# Side-chain changes in a nanobody designed against a Pseudomonas DUF3757 protein

The target is a DUF3757 domain-containing protein from Pseudomonas, and the sequence used may be just one domain of it.

Target sequence: MRTLAHSLPLGTGLKATWVPLLLASLIACTTGTHLPNAIGMCPGVRSIEQVKQQEGYSYYAISPGGGWSGENPQAQEHYLKGLVFESAAILTVAQSPTRPEYHFVACDYVGPEPLAFLRLAKHFPDRPRAVGPNWTAQDYCEADSVEECQFTVLNPLP

The binder is a nanobody (VHH) of 117 residues. Numbering runs sequentially along each chain and follows no antibody scheme.

Starting design: QVQLQESGGGLVQAGGSLRLSCKASGIIIFYYQVTWYRQAPGKERELVALIAFNSQIYTVDSVKGRFTISRDNVQNTVYLEMNNLKPEDTAVYYCNAKLDVFSPDYWGQGTQVTVSS

Folding the sequences together gives this model.
């Protein structure tokens, strides 16, 4: 009962020796919930799927990492096959009365048709960091391939 | 607070010109797809021109060659330059800014353009 421990940490001060092992385990478990930072990039066009909507199409990509979504109300079915990657951006949207601050990566693709534009976006709990020389100081990257606009994903979730 | 403010509308004779402005505050307009819509009384709102996320420009056929959309990132403003105006261009013109699928769009309050014959 006095082992309210804590709460409590008993460690039991007295026999502090075994308590340190337990504390180390708890600390390790806490650190063990963090994955190492990861390298991210925009989805390649072949991984983008489309879903017919009342107007145009919505888009998603499971790879890399899932959670990529976009839409184009002006799109026709054949636009997807012609899309090529053009640019990426790392953005922060300030909090509002109804939403906390959030960070996202925007991946922009373009096709040959006049309205064949697509932005895929993915949200991140921590702001990603740009990786490589093609990024401007404003976190904008224009390049021929998604691999040239890499970013670090901080504290990724399991 | 995010605001889009349209200006530059008014009354003009057919064949005349106007330049509409959509000035943004609270956002960096460069990252947004910006669209000019118009709505005449009793009609559905229609797309007129846009600057896409990748800065590519689109203008609908009915105004192609007469209307030009452009962006000034220093002034944080998107323009619609309207030349050779016709009575059928009479409408309220709205600018719209879209960041991504997860965010709501921002809308200006509109500016009236009236083209007399």
């Amino acid at each position: 009962m006095r082992t309210l421990a804590h709460s409590l940490p008993l460690g039991t001060g007295l026999k502090a020796t075994w308590v340190p092992l337990l504390l180390a385990s708890l600390i390790a478990c806490t650190t063990g919930t963090h994955l190492p930072n990861a390298i991210g990039m925009c989805p390649g066009v072949r991984s983008i799927e489309q879903v017919k909507q009342q107007e145009g199409y919505s888009y998603y990509a499971i790879s890399p990492g899932g959670g990529w979504s976009g839409e184009n109300p002006q799109a026709q079915e054949h636009y997807l096959k012609g899309l090529v990657f053009e640019s990426a951006a790392i953005l922060t949207v300030a909090q509002s009365p109804t939403r906390p601050e959030y960070h996202f990566v925007a991946c922009d693709y373009v096709g040959p048709e006049p309205l064949a534009f697509l932005r895929l976006a993915k949200h991140f709990p921590d702001r990603p960091r740009a990786v490589g020389p093609n990024w401007t100081a404003q976190d904008y990257c224009e390049a021929d391939s998604v691999e040239e606009c890499q970013f670090t994903v901080l504290n990724p979730l399991p | 607070q995010v605001q889009l403010q349209e200006s530059g509308g008014g009354l003009v004779q057919a064949g005349g010109s106007l330049r509409l402005s959509c000035k943004a505050s609270g956002i960096i307009i460069f990252y947004y797809q910006v669209t000019w819509y118009r709505q005449a009384p009793g009609k559905e709102r229609e797309l007129v021109a846009l600057i896409a996320f990748n800065s590519q420009i689109y203008t609908v056929d009915s105004v192609k060659g007469r209307f030009t959309i452009s962006r000034d990132n220093v002034q944080n403003t998107v323009y619609l330059e309207m030349n050779n105006l016709k009575p059928e261009d009479t409408a309220v013109y709205y600018c719209n800014a879209k960041l991504d699928v997860f965010s709501p769009d921002y809308w200006g309050q509109g500016t009236q353009v009236t083209v007399s014959s």

The site lies mostly on the target's strands, where hydrophobic Leu91, Phe104 and Phe117 mix with charged Glu71, Glu86, Asp108 and Arg119. A loop adds Pro114 and Leu115. The binder's CDR1 reaches target Leu91 and Tyr140, CDR2 covers Phe117 and the loop, and CDR3 lies against Glu71 and Phe104.

All structures and effects here come from comparing computed models, and none is measured. Each mutant is built on the running best, initially the starting design, and judged against it.

## 1. K98R/L99F

Consider K98R/L99F, which is predicted to worsen binding sharply. In the starting CDR3, Lys98 forms a salt bridge with target Glu71, while Leu99 rests on target Phe104 and makes a backbone hydrogen bond to target Arg119. The mutant cannot be placed reliably on the target. Both replacements are bulkier, so crowding is plausible, but neither can be blamed alone. The starting design stays.

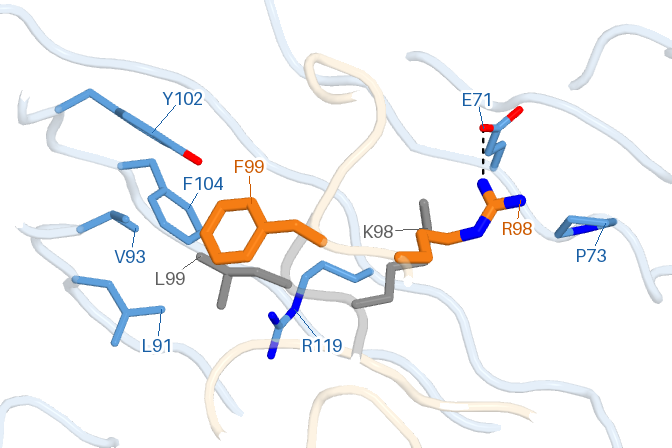
K98R/L99F near target Glu71, Phe104 and Arg119, with old side chains in gray, new ones in orange and target residues in blue. The close-ups each come from a single predicted structure, whose polar contacts are dashed; a bond that most other predictions lack is treated as absent in the text.

## 2. N54A

Next is N54A. Predicted affinity for the target: greatly improved. Asn54 in CDR2 hydrogen-bonds to target Glu86, whereas alanine simply sits against it. Binder Gln56 gains contact with target Val110, and binder Phe102 loses a backbone hydrogen bond to target Arg99. An amide must shed water to enter an interface, and perhaps its bond here does not repay that cost. N54A becomes the running best.

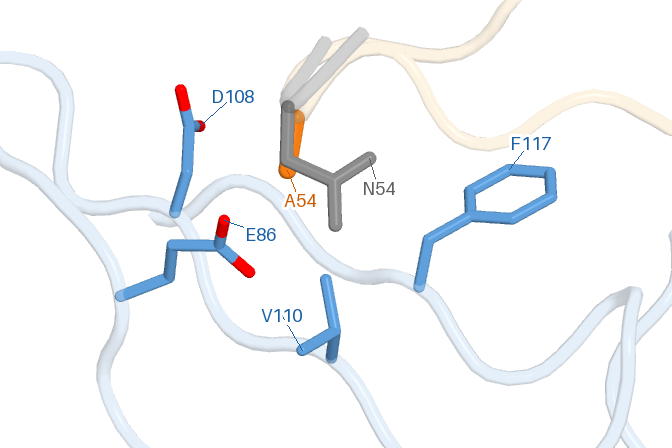
N54A with target Glu86, Asp108, Val110 and Phe117.

## 3. D100L/V101I

Here is the prediction for D100L/V101I: binding is down. In CDR3, Leu100 keeps the aspartate's contact with target Phe104 and adds Arg119. However, where binder Val101 lies along target Ser69, Gly70 and Glu71, isoleucine touches only Glu71. Binder Lys98 loses its salt bridge, and binder Phe102 leaves target Ser69 and Ala121. The added bulk seems to displace the loop, and the pair is dropped.

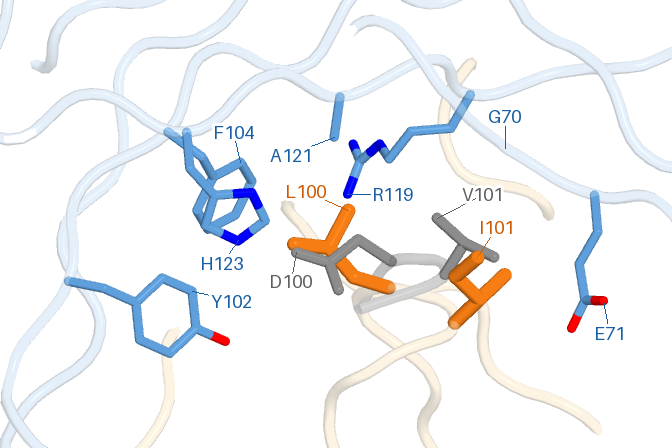
D100L/V101I with target Gly70, Glu71, Phe104 and Arg119.

## 4. L50Y

When L50Y is applied, binding is expected to weaken greatly. Leu50 in CDR2 leans on target Phe117. Tyrosine keeps that contact, reaches target Leu115 and hydrogen-bonds to the backbone of Pro114. Meanwhile, binder Val101 and Phe102 both lose target Ser69. The larger ring may shift the whole nanobody, so extra local contacts need not mean a better fit. Leu50 stays.

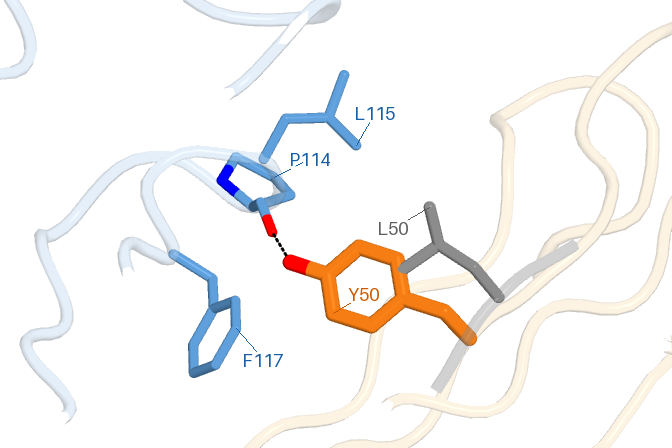
L50Y with target Pro114, Leu115 and Phe117.

## 5. Q33D

Consider Q33D, for which modelled binding is much worse. Gln33 in CDR1 lies against target Phe117, and with aspartate no dependable complex emerges. A short, negatively charged side chain is probably a poor partner for this aromatic ring. The mutation is discarded.

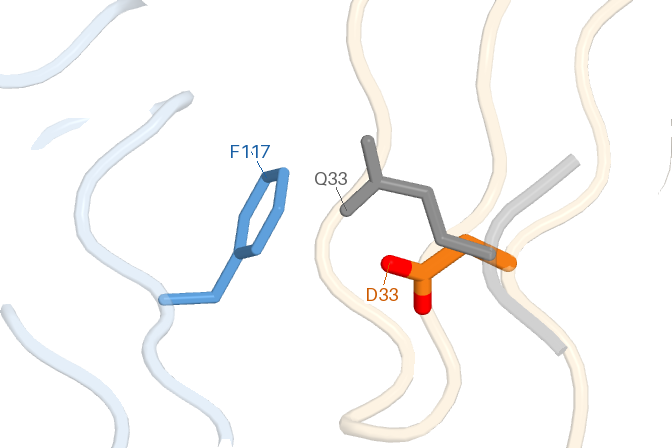
Q33D beside target Phe117.

## 6. Y58H

Next is Y58H. Computed affinity: much worsened. Tyr58 in CDR2 covers target Pro114 and Leu115, but histidine holds only Leu115, and binder Gln33 also slips off target Phe117. Aromatic rings stack well on proline, and the smaller, more polar imidazole probably cannot span this patch. Tyr58 stays.

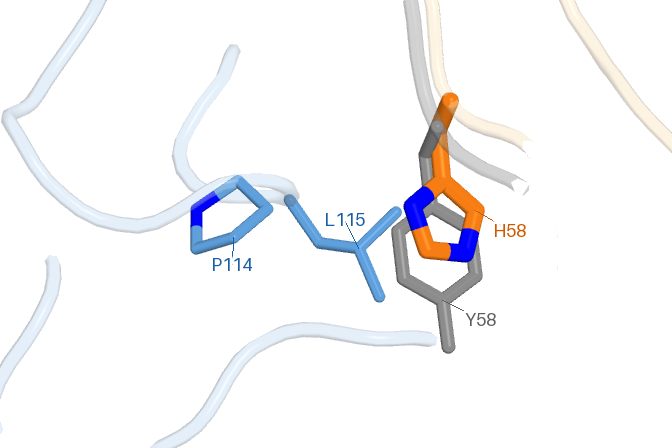
Y58H with target Pro114 and Leu115.

## 7. Y58A/L99D

The prediction for Y58A/L99D is that binding is far down. Alanine removes the binder's ring from target Pro114 and Leu115, while aspartate puts a charge where leucine meets target Phe104. The resulting pose is too uncertain to read. Either mutation could be responsible, and neither is kept.

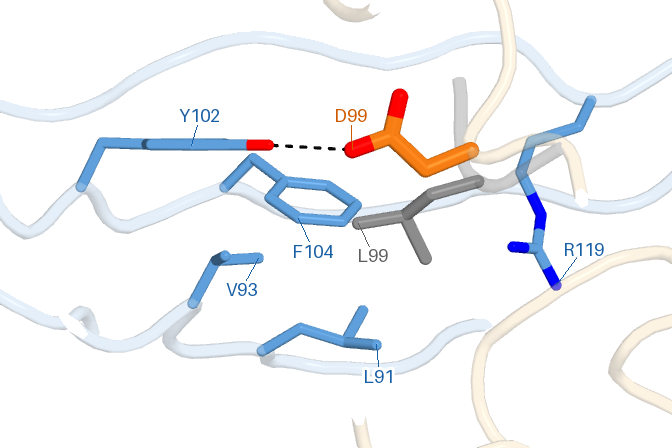
L99D with target Leu91, Val93, Tyr102, Phe104 and Arg119.

## 8. L99S

When L99S is applied, the modelled hold on the target weakens greatly. Serine preserves the backbone hydrogen bond to target Arg119 but no longer reaches Phe104. A new contact between binder Tyr31 and target Tyr140 does not make up for it. The hydrogen bond alone appears insufficient without leucine's hydrophobic bulk, and Leu99 stays.

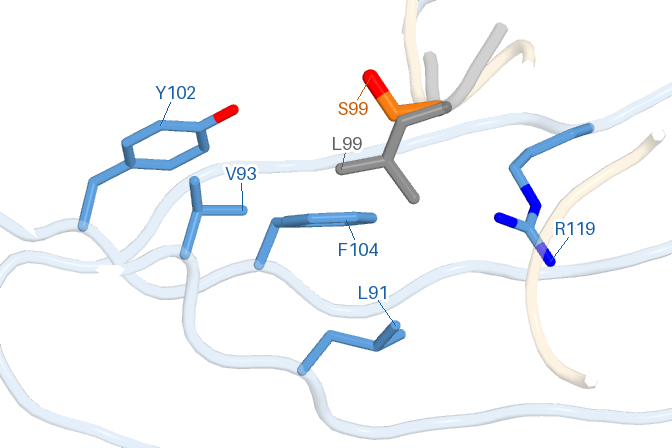
L99S with target Leu91, Val93, Phe104 and Arg119.

## 9. Q33F

Consider Q33F, which is expected to worsen binding severely. Phenylalanine keeps the glutamine's contact with target Phe117 and extends to Arg119. Binder Phe53, though, loses Arg119, binder Lys98 loses its salt bridge, and binder Val101 leaves target Ser69. A rigid ring here seems to compete with its neighbours for space, so it is rejected.

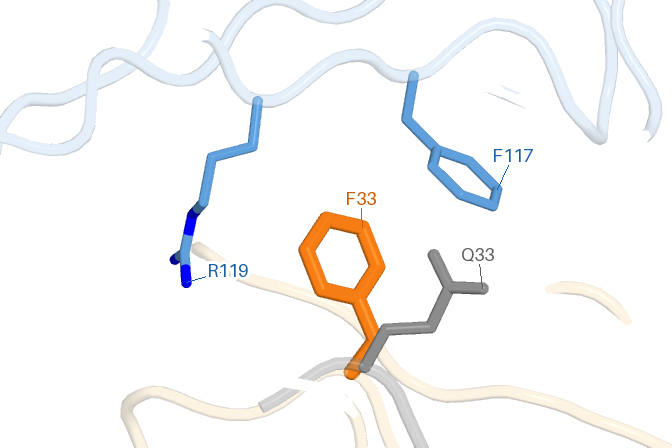
Q33F with target Phe117 and Arg119.

## 10. L99N

Next is L99N. Predicted affinity: much worsened. Asparagine is close to leucine in size and still touches target Phe104, but the backbone hydrogen bond to target Arg119 disappears. Together with L99S, this suggests that polar side chains are ill suited to the pocket around target Leu91, Val93 and Phe104. Leucine again stays.

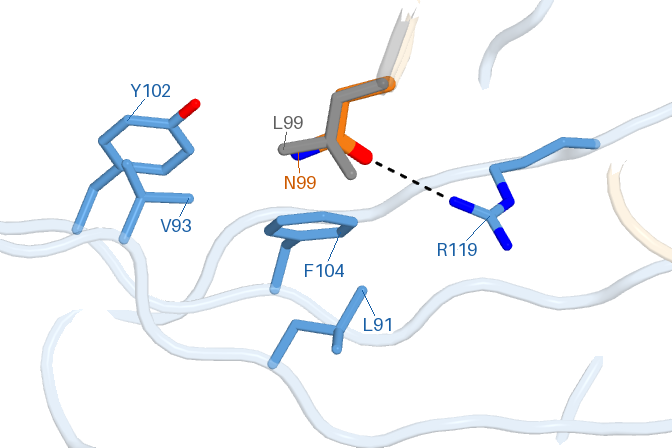
L99N with target Leu91, Val93, Phe104 and Arg119.

## 11. Q33K/F53Y

Here is the prediction for Q33K/F53Y: binding is up. Lys33 lies on target Phe117 as glutamine does, and Tyr53 in CDR2 keeps the phenylalanine's contacts with target Asp108 and Arg119. Binder Asp100 also picks up target Ala121. Lysine can interact favourably with an aromatic face, and a hydroxyl may suit charged surroundings, but the contacts neither explain the gain nor assign it to one mutation. Both join N54A in the running best.

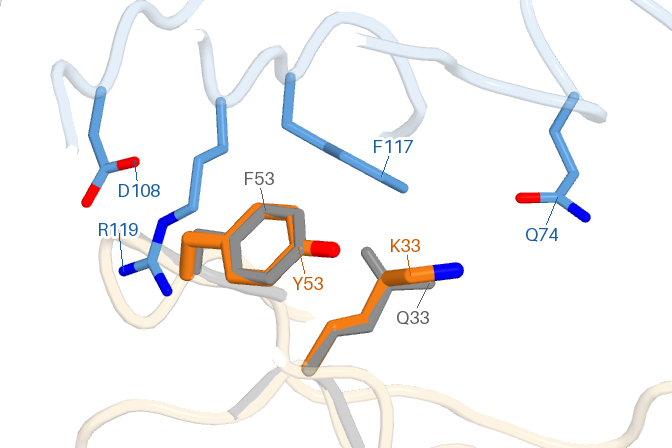
Q33K/F53Y with target Gln74, Asp108, Phe117 and Arg119.

## 12. Y53D/Y106W

When Y53D/Y106W is applied, binding is expected to weaken sharply. Binder Tyr53 lies across target Asp108 and Arg119, while Tyr106 in CDR3 only grazes target Arg99. No trustworthy pose is found for the mutant. Losing the ring and placing a negative charge near Asp108 could be costly, although the tryptophan may contribute too. Both are dropped.

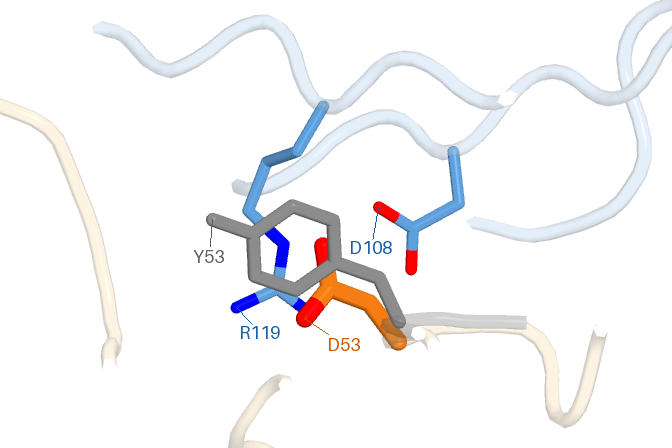
Y53D with target Asp108 and Arg119.

## 13. F30Y/Y53L

Consider F30Y/Y53L, which is predicted to worsen binding greatly. Phe30 in CDR1 rests on target Tyr140, which the new tyrosine scarcely reaches. Binder Leu53 still meets target Asp108 and Arg119, but has no flat ring to lay against the arginine. CDR3 also loses some contact at target Ser69 and Ala121. The two effects cannot be separated, and the running best stands.

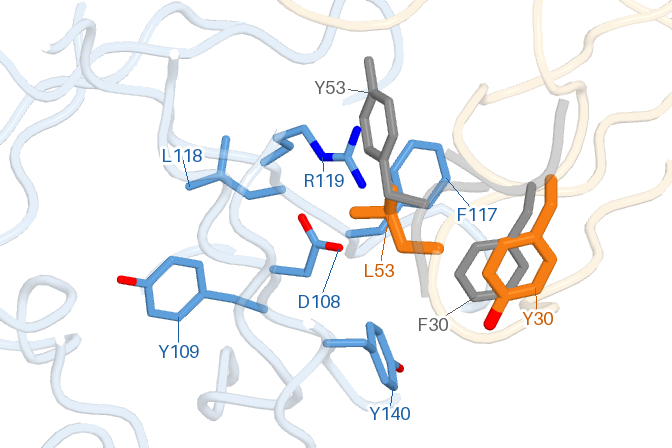
F30Y/Y53L with target Asp108, Arg119 and Tyr140.

## 14. A52G

Next is A52G. Modelled affinity: about the same. Removing this CDR2 methyl group nearly ends the position's contact with target Phe117. Binder Tyr53 and Gln56 now touch that ring, and binder Leu50 reaches target Leu115, which may compensate. With no clear gain, Ala52 stays.

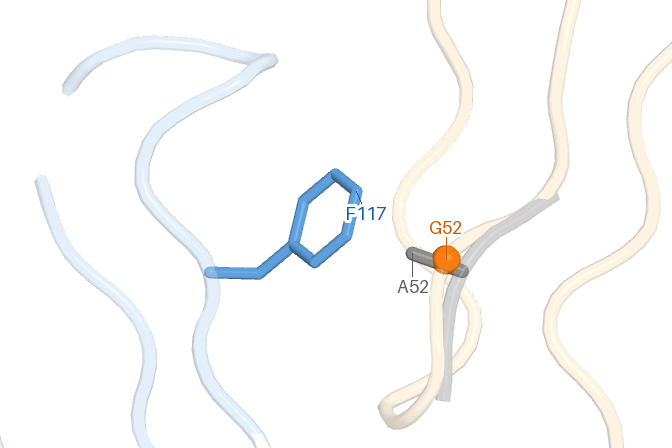
A52G beside target Phe117.

## 15. A54V

The prediction for A54V is that binding is essentially flat. Valine keeps the alanine's contact with target Glu86 and adds Asp108 and Val110. Any benefit from the extra hydrophobic surface may be offset by covering acidic groups. Both small nonpolar residues seem to suit this position, and Ala54 is retained.

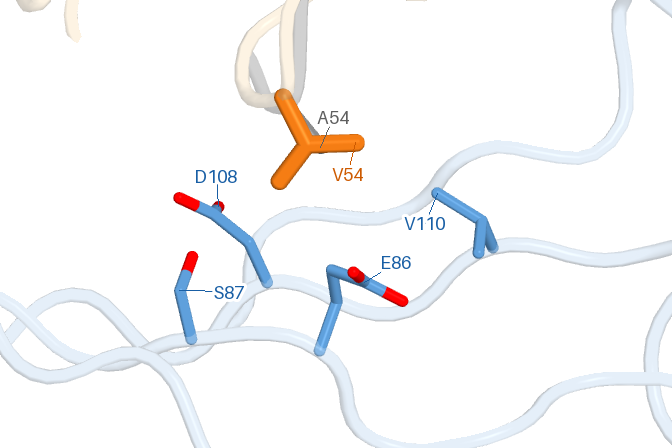
A54V with target Glu86, Ser87, Asp108 and Val110.

## 16. D100N

When D100N is applied, binding is expected to strengthen. Asparagine stays on target Phe104, gives up Ala121 and forms a hydrogen bond to target Tyr102. Binder Phe102 trades target Ser69 for Lys122. The amide probably helps by removing a charge from beside an aromatic ring and offering a polar contact, with little change in size. D100N is added to the running best.

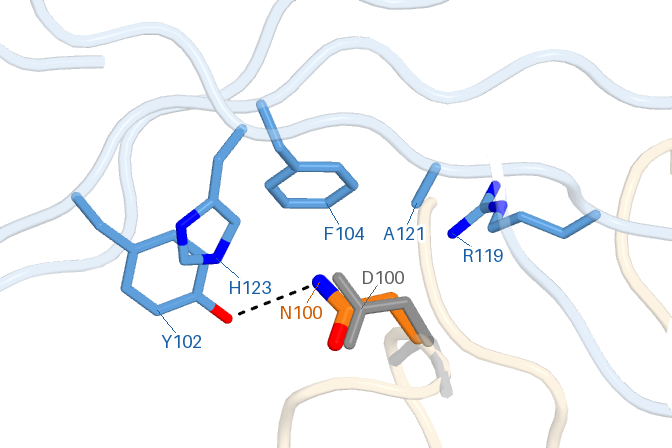
D100N with target Tyr102, Phe104, Arg119 and Ala121.

## 17. Q56N/Y58P

Consider Q56N/Y58P, which is predicted to worsen binding. In CDR2, Gln56 touches target Val110, and Tyr58 covers target Pro114 and Leu115. Neither replacement keeps a stable contact. Binder Val60 reaches Pro114 instead, but binder Ala54 leaves target Glu86 and the Lys98 salt bridge is lost. Shorter side chains, and perhaps proline's constraint on the backbone, appear to loosen this edge. The pair is not kept.

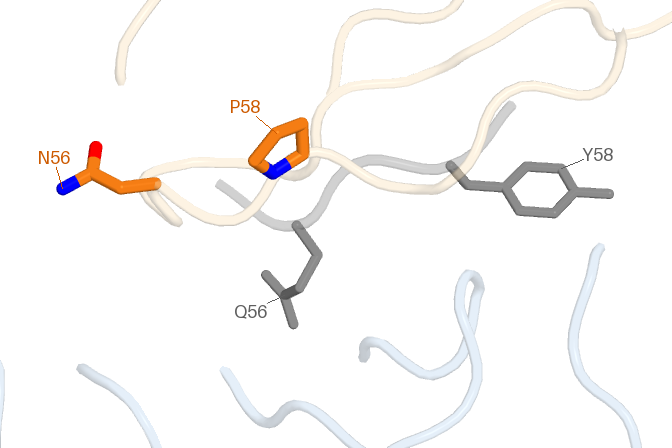
Q56N/Y58P, with the old binder laid onto the new pose and no target residue close enough to be drawn.

## The best design

The best design overall carries Q33K/F53Y/N54A/D100N. It is predicted to bind far better than the starting design, and its interface is modelled with confidence.

Final design: QVQLQESGGGLVQAGGSLRLSCKASGIIIFYYKVTWYRQAPGKERELVALIAYASQIYTVDSVKGRFTISRDNVQNTVYLEMNNLKPEDTAVYYCNAKLNVFSPDYWGQGTQVTVSS

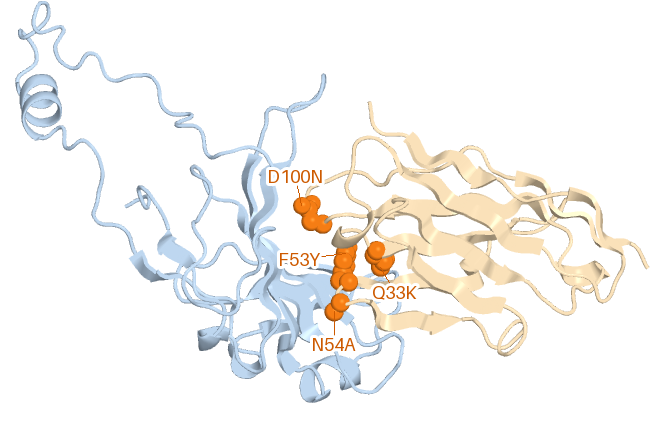
The whole final complex, with the target in pale blue, the binder in pale orange and side chains that differ from the start as orange spheres.

## What this target wants from a binder

The predictions favour keeping two hydrophobic anchors: binder Leu99 against target Phe104, with its backbone bonded to Arg119, and binder Tyr58 over target Pro114 and Leu115. Around target Phe117, they favour leucine at binder position 50, alanine or glycine at 52, and a long, flexible side chain at 33, where lysine does well in combination with Tyr53. Binder position 53 appears to suit an aromatic ring across target Asp108 and Arg119.

Beside target Glu86, a small nonpolar residue is preferred at binder position 54. At binder position 100, a neutral amide that can bond to target Tyr102 is preferred. The binder's Lys98 salt bridge to target Glu71 is lost in several poorer mutants and looks worth preserving. Binder Phe30, Tyr31, Val101 and Phe102 also carry the modelled interface, though none is tested alone.

The predictions argue against large rings at binder positions 33 and 50, aspartate at 33, polar residues at 99 and smaller side chains at 58. In these models, added bulk tends to fare badly when it gains contacts in one place and disturbs CDR3 in another.